User: How can a nanobody grip a site that mixes arginines with aromatic and aliphatic surfaces? The target is an actinomycete PPOX class probable F420-dependent enzyme.

Target sequence: MPKPPVSEPVAELLAKANPATITTLRKDGTPVSVATWYLWQNGQVLVNMDVSRKRLEHMRRDPRVALTVLDSDGWYRHVSLQGRVARLYTDGDLTDIDRLARHYIGKQYPERSRGRVSALIDIDQWFAWGIDD

Starting nanobody: QVQLVESGGGLVQAGGSLRLSCAASGIIEAIYGIGWYRQAPGKERELVAGITSKDGSTYYADSVKGRFTISRDNAKNTVYLQMNSLKPEDTAVYYCAAISLPDLQPGYWGQGTQVTVSS

The predicted pose of the binder on its target:
């Protein structure tokens, strides 16, 4: 799998509000995948989750993650990302979840009172189908 | 904030029926759907039925398929679980949960309602 940076066409795809999954690891190494919003920014992936999510515990223990990003216009175009959590931090003013919400649903995130955590993910390797030519 | 209140649990003989209700209030725009979960003593909470807010698509666990029916009344912001042909193994605390964005996971839970099926 190619190393960073991703190609320009892949970066353009990643900039869209695409369906995506994120995979994290339990203590025993079992992979767990869930749906997620993400932002592609400065060669990193930003994700954001409620403080109660089990995958936050996974990330704190083991920073290895994988993402699959499916083109919103046709899933035969897609990107696999292997990476690691570089930072976990409290989204105390809800700025990050609001950026994600504006990107995906066109408005700020409706829930204002629950704690949220952002993860910045560095990309180690990537692979794309149907994009690079 | 989303608040969920379950009702309709109780004691019933095997083969009987119950209808559970889940009344939702608060910021419902954050909700992708409602799931009914159950937890028997010493077991993990398991999803038994779900219904999406946008198009009403439904899900049923294999163990309840054909016996349970999930439905909703949008005017009342209420989701129902009709439980027919009840078996002793259906005995559990039943919870409704609001499935939230961005990760389509349970984000809000009710307090639960006990269902007990006697043999």
């Amino acid at each position: 799998m190619p190393k960073p940076p991703v190609s320009e066409p892949v970066a353009e795809l990643l900039a869209k509000a695409n369906p995506a999954t994120i995979t994290t690891l339990r203590k025993d190494g079992t992979p767990v995948s869930v749906a997620t919003w993400y932002l592609w920014q400065n060669g990193q992936v930003l994700v954001n989750m409620d403080v109660s999510r089990k995958r936050l515990e996974h990330m704190r223990r083991d920073p290895r993650v994988a993402l699959t990003v499916l083109d919103s216009d046709g899933w035969y175009r897609h990107v696999s990302l292997q990476g690691r959590v570089a930072r976990l931090y409290t989204d105390g003013d809800l700025t990050d979840i609001d950026r994600l919400a504006r990107h995906y649903i066109g408005k700020q995130y409706p829930e204002r009172s629950r704690g949220r955590v952002s993860a910045l993910i560095d990309i180690d390797q990537w692979f794309a189908w149907g994009i690079d030519d | 904030q989303v608040q969920l209140v379950e009702s309709g649990g109780g004691l019933v003989q095997a083969g009987g029926s119950l209808r559970l209700s889940c009344a939702a209030s608060g910021i419902i725009e954050a909700i992708y759907g409602i799931g009914w979960y159950r937890q028997a003593p010493g077991k993990e909470r398991e999803l038994v039925a779900g219904i999406t807010s946008k198009d009403g698509s439904t899900y049923y666990a294999d163990s309840v398929k054909g016996r349970f029916t999930i439905s909703r009344d949008n005017a009342k912001n209420t989701v129902y679980l009709q439980m027919n042909s009840l078996k002793p193994e259906d005995t559990a605390v039943y919870y409704c949960a609001a499935i939230s964005l961005p990760d389509l996971q349970p984000g809000y839970w009710g307090q639960g309602t006990q269902v007990t099926v006697s043999s």

Expert: It has to balance charge pairing with fit. All structures and outcomes here are computed predictions, not measurements. Numbering runs sequentially along each chain, without an antibody scheme. Substitutions are always in the binder, and the residues they touch are the target's.

User: In CDR3, binder P102 rests against W37, I97 and Y109. Is P to E at position 102 a gain-of-binding variant?

Expert: Yes, it is predicted to gain binding and becomes the working design. The glutamate forms a salt bridge with R116, hydrogen-bonds to Y109 and pairs backbones with W37. Unlike proline, it offers both a charge and a backbone NH, which probably explains the gain.

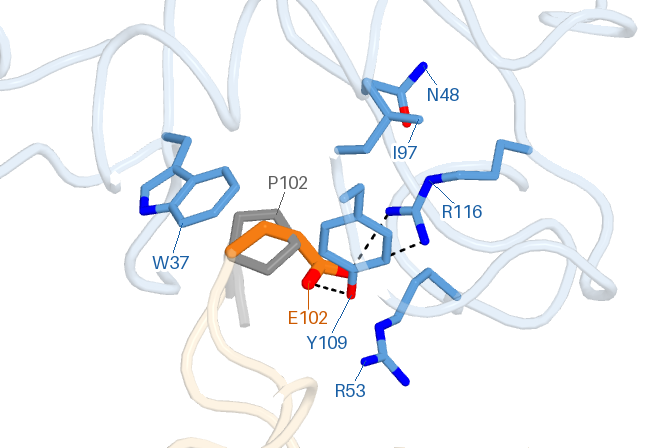
P to E at position 102 near target W37, Y109 and R116, with the old side chain gray, the new orange and the target blue. In every panel, a dashed line is a polar contact in that particular model; the text goes by what most predictions agree on, which may be fewer bonds.

User: In CDR1, binder A30 grazes P110 and E111. Is A to D at position 30 stronger, weaker or unchanged?

Expert: Essentially unchanged in the prediction, so the working design stays. Aspartate settles against P110, but binder I27 and E29 lose that contact, perhaps cancelling any benefit.

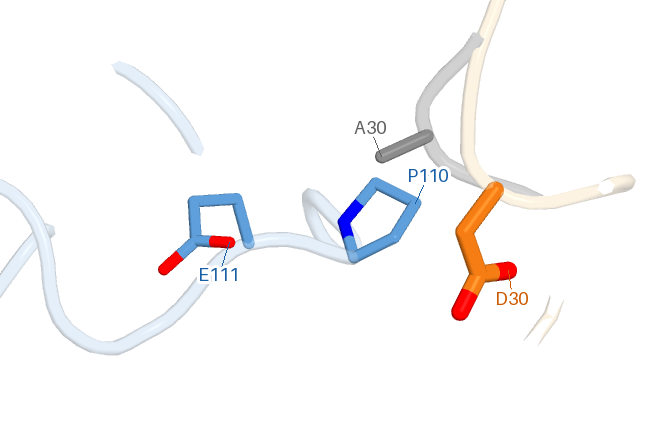
A to D at position 30 beside target P110 and E111.

User: Binder D103 forms salt bridges with R53 and R55, and P106 has a backbone hydrogen bond to R53. What is the effect of D to Y at position 103 with P to G at 106?

Expert: Negative, and strongly so in the model, which finds no reliable pose. Lost charge pairing or a floppier loop could be responsible.

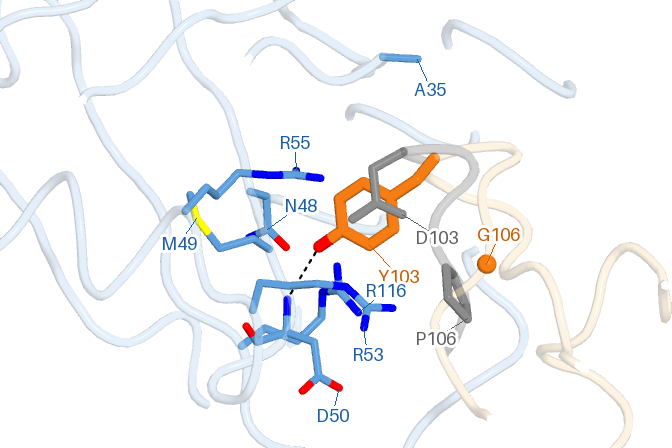
D to Y at position 103 and P to G at 106, with target R53 and R55.

User: Binder E29 touches P110, A30 brushes P110 and E111, and I34 has no steady contact. Keep or cut E to D at position 29, A to H at 30 and I to T at 34?

Expert: Keep; predicted binding improves, making this the working design. D29 forms a salt bridge with target K107, H30 lies against Y109 and P110, and T34 still lacks lasting contact. The new charge pair and ring packing may both help.

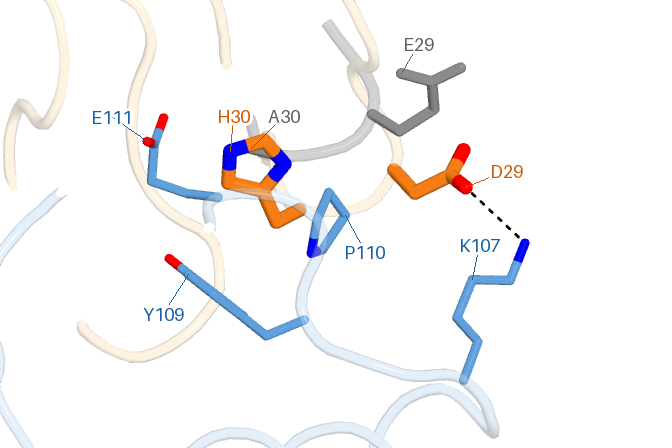
E to D at position 29 and A to H at 30, near target K107, Y109 and P110.

User: Binder P106 bonds to R53 through its backbone, while Y108 hydrogen-bonds to E111 and leans on R114. Does P to F at position 106 with Y to R at 108 gain binding?

Expert: No, predicted binding falls sharply. R108 pairs with E111, but F106 hardly reaches R53 and binder G107 loses its bond to R114, suggesting a displaced loop.

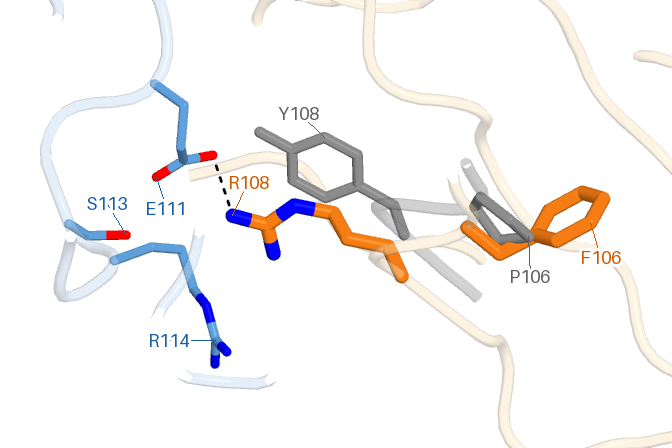
P to F at position 106 and Y to R at 108, with target E111 and R114.

User: Binder D103 pairs with R53 and R55, and G107's backbone bonds to R114. Where does D to G at position 103 with G to S at 107 fall: stronger, weaker or unchanged?

Expert: A much weaker predicted binder. G103 only skims A35 and T36. S107 adds a hydrogen bond to R53 and binder E102 picks up that arginine, but this apparently cannot replace the aspartate's salt bridges.

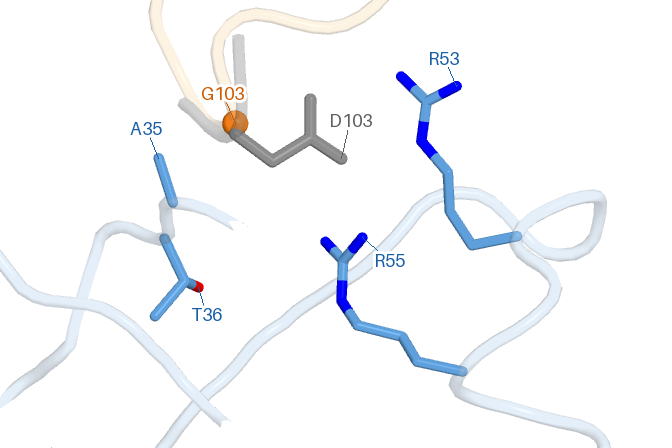
D to G at position 103 near target R53 and R55.

User: Binder P106 and G107 make backbone bonds to R53 and R114, respectively. What is the effect of P to I at position 106 with G to Q at 107?

Expert: Neutral, as modelled, so neither is carried forward. I106 preserves the R53 bond, while Q107 trades the R114 bond for packing there and a hydrogen bond to Y109, seemingly an even exchange.

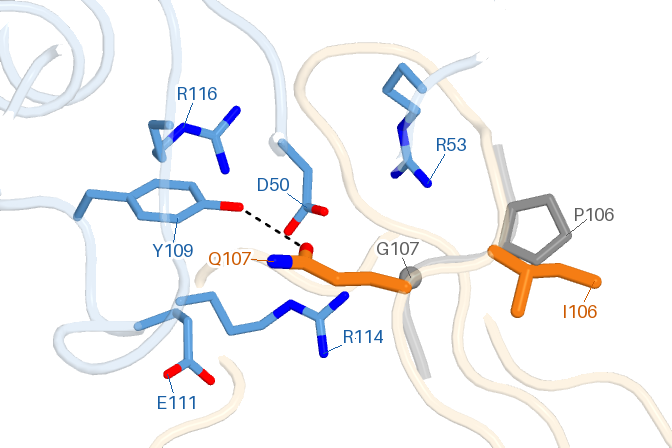
P to I at position 106 and G to Q at 107, with target R53, Y109 and R114.

User: Binder L101 sits against W37. What is your call on L to Y at position 101?

Expert: Cut; predicted binding worsens. Tyrosine also touches W37, so the contacts do not explain the loss.

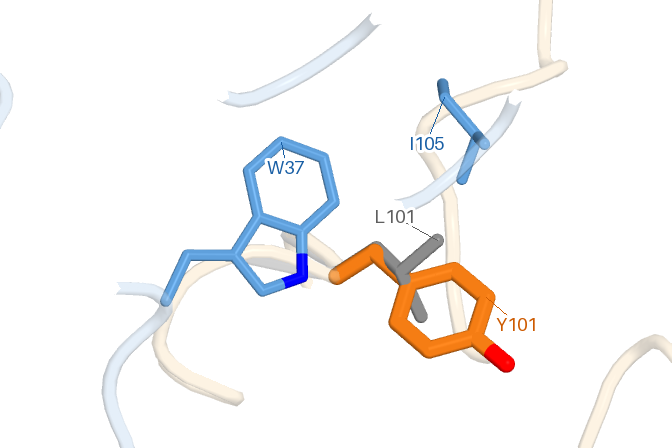
L to Y at position 101 beside target W37 and I105.

User: With binder L101 on W37 and P106 bonded to R53, is L to F at position 101 plus P to M at 106 a gain?

Expert: No, the predicted loss is large, and no dependable pose emerges. A ring may fit poorly at 101, as the tyrosine suggests, though methionine could share the blame.

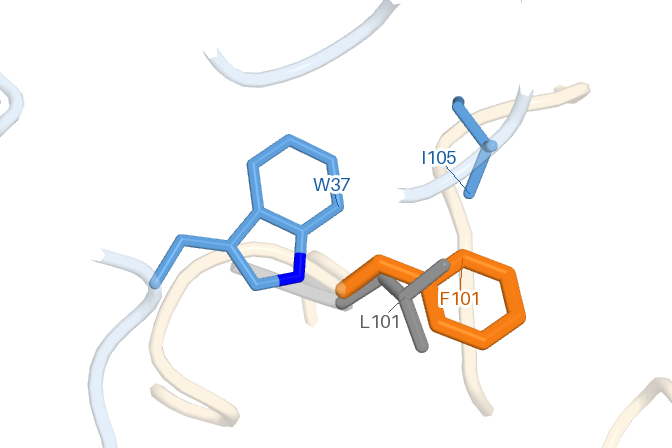
L to F at position 101 beside target W37 and I105.

User: Binder S100 only brushes R53 and Y109, and G107's backbone bonds to R114. How would you sort S to L at position 100 with G to Q at 107?

Expert: A stronger binder by prediction, and the new working design. L100 remains at the margin, while Q107 now lies against D50 and hydrogen-bonds to R53. The same glutamine brought no gain alongside I106, so context seems to matter.

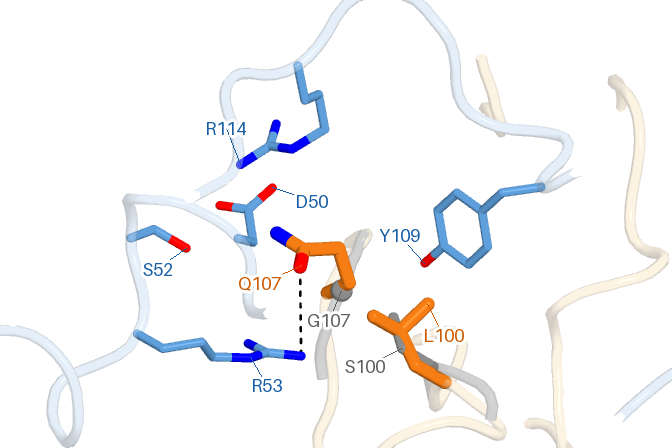
S to L at position 100 and G to Q at 107, near target D50, R53 and Y109.

User: Binder D29 pairs with target K107, L104 touches A35, and Y108 hydrogen-bonds to E111. What is the effect of D to W at position 29, L to M at 104 and Y to K at 108?

Expert: Strongly negative in the prediction. W29 spreads over target I105, K107, Q108 and P110, M104 stays on A35, and K108 pairs with E111. Losing the K107 salt bridge and binder Q107's bond to R53 may outweigh that.

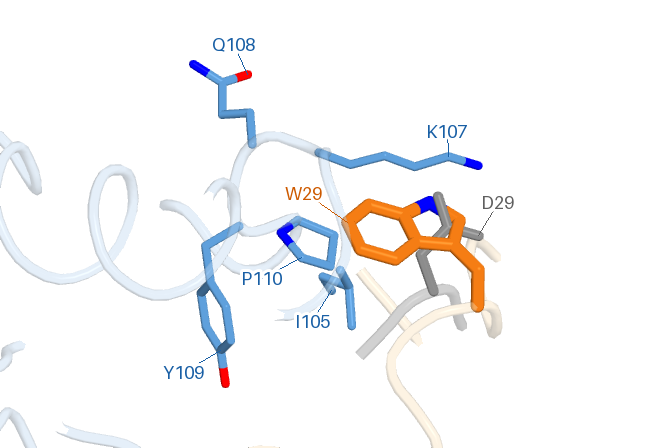
D to W at position 29 with target I105, K107, Q108 and P110.

User: Binder H30 rests on Y109 and P110, D103 pairs with R53 and R55, and Q107 contacts D50 and R53. Keep or cut H to I at position 30, D to M at 103 and Q to N at 107?

Expert: Cut; predicted binding is far worse, with no trustworthy pose. Removing the charge at 103 is again a suspect, though it is not isolated.

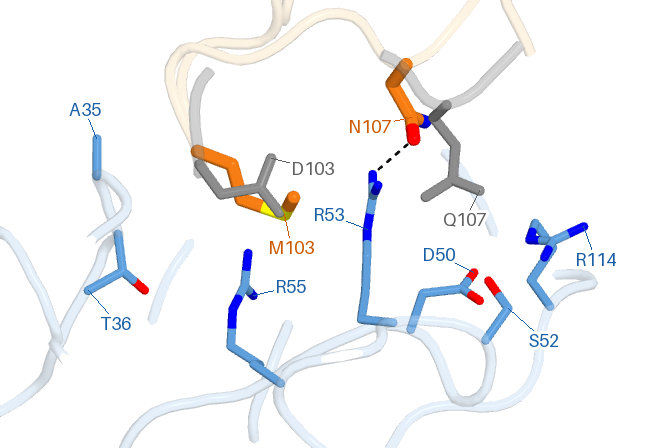
D to M at position 103 and Q to N at 107, near target D50, R53 and R55.

User: Binder H30 lies on Y109 and P110, and L101 now just grazes W37 and target I105. Does H to F at position 30 with L to I at 101 gain binding?

Expert: No, it is expected to lose binding. F30 extends to E111, and I101 nestles against W37 and I105, but binder D29 stops packing against K107. The added contacts leave the loss largely unexplained.

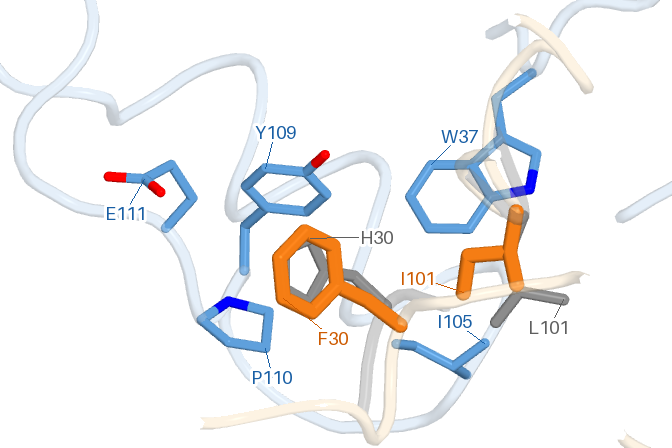
H to F at position 30 and L to I at 101, with target W37, I105, Y109 and P110.

User: Binder Q107 contacts D50 and R53, and Y108 bonds to E111. Which bin fits Q to G at position 107 with Y to T at 108?

Expert: Weaker predicted binder. G107 scarcely meets R53 or R114, and T108 holds no steady contact. Both are probably too short to reach the former partners.

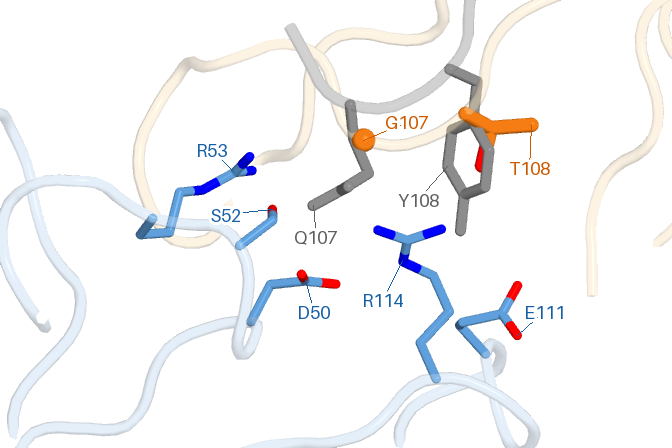
Q to G at position 107 and Y to T at 108, near target D50, R53 and E111.

User: Binder I27 touches P110, L104 touches A35, and Y108 bonds to E111. What is the effect of I to H at position 27, L to R at 104 and Y to K at 108?

Expert: Sharply negative, as computed. H27 nearly loses P110, R104 stays on A35, and K108 pairs with E111. Extra positive charge plausibly suits this arginine-rich site poorly.

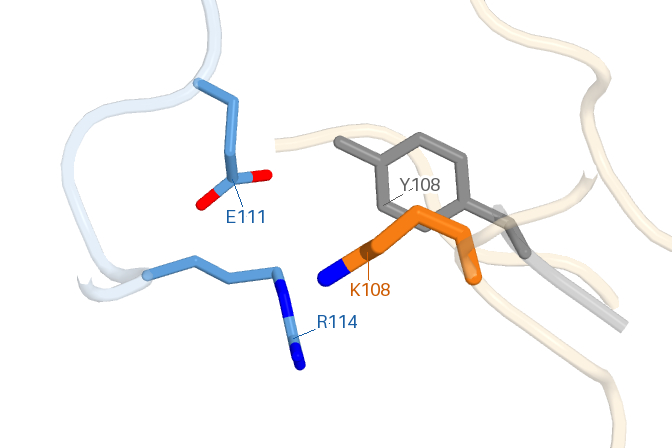
Y to K at position 108 with target E111 and R114.

User: Binder Q107 rests on D50 and hydrogen-bonds to R53. What is your call on Q to S at position 107?

Expert: Cut; modelled binding worsens. Serine makes just a backbone bond to R114. This lone substitution shows that glutamine contributes in this mutant's background, probably through its longer reach.

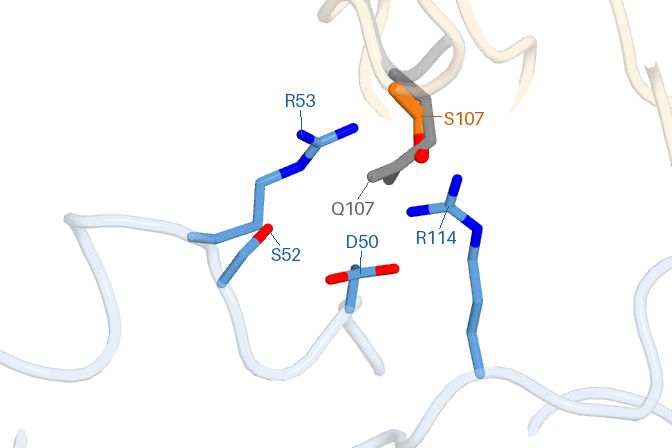
Q to S at position 107 near target D50, R53 and R114.

User: Which design is best overall, and what does this target want?

Expert: The best is the working design carrying D29, H30, T34, L100, E102 and Q107, predicted to bind far better than the start.

Final sequence: QVQLVESGGGLVQAGGSLRLSCAASGIIDHIYGTGWYRQAPGKERELVAGITSKDGSTYYADSVKGRFTISRDNAKNTVYLQMNSLKPEDTAVYYCAAILLEDLQPQYWGQGTQVTVSS

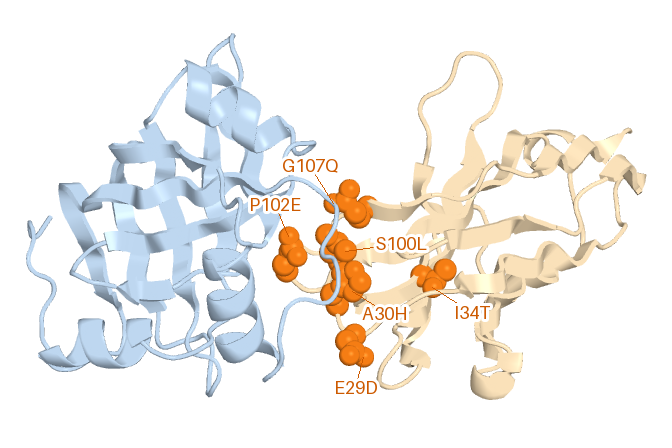
The final complex, with the target pale blue, the binder pale orange and the side chains that differ from the start as orange spheres.

The predictions favor acidic binder residues facing the target's positive charges: E102 at R116, D103 at R53 and R55, and D29 at K107. They also favor binder Q107 reaching D50 and R53, H30 against Y109 and P110, and Y108 bonded to E111, with leucine retained at 101 and 104. Only positions 101, 102 and 107 have their preferences supported by single substitutions.

The predictions argue against an aromatic ring at 101 and a short side chain at 107. Less certainly, because other substitutions came along, they disfavor removing the charge at 103 or putting lysine or arginine at 108, even when it pairs with target E111.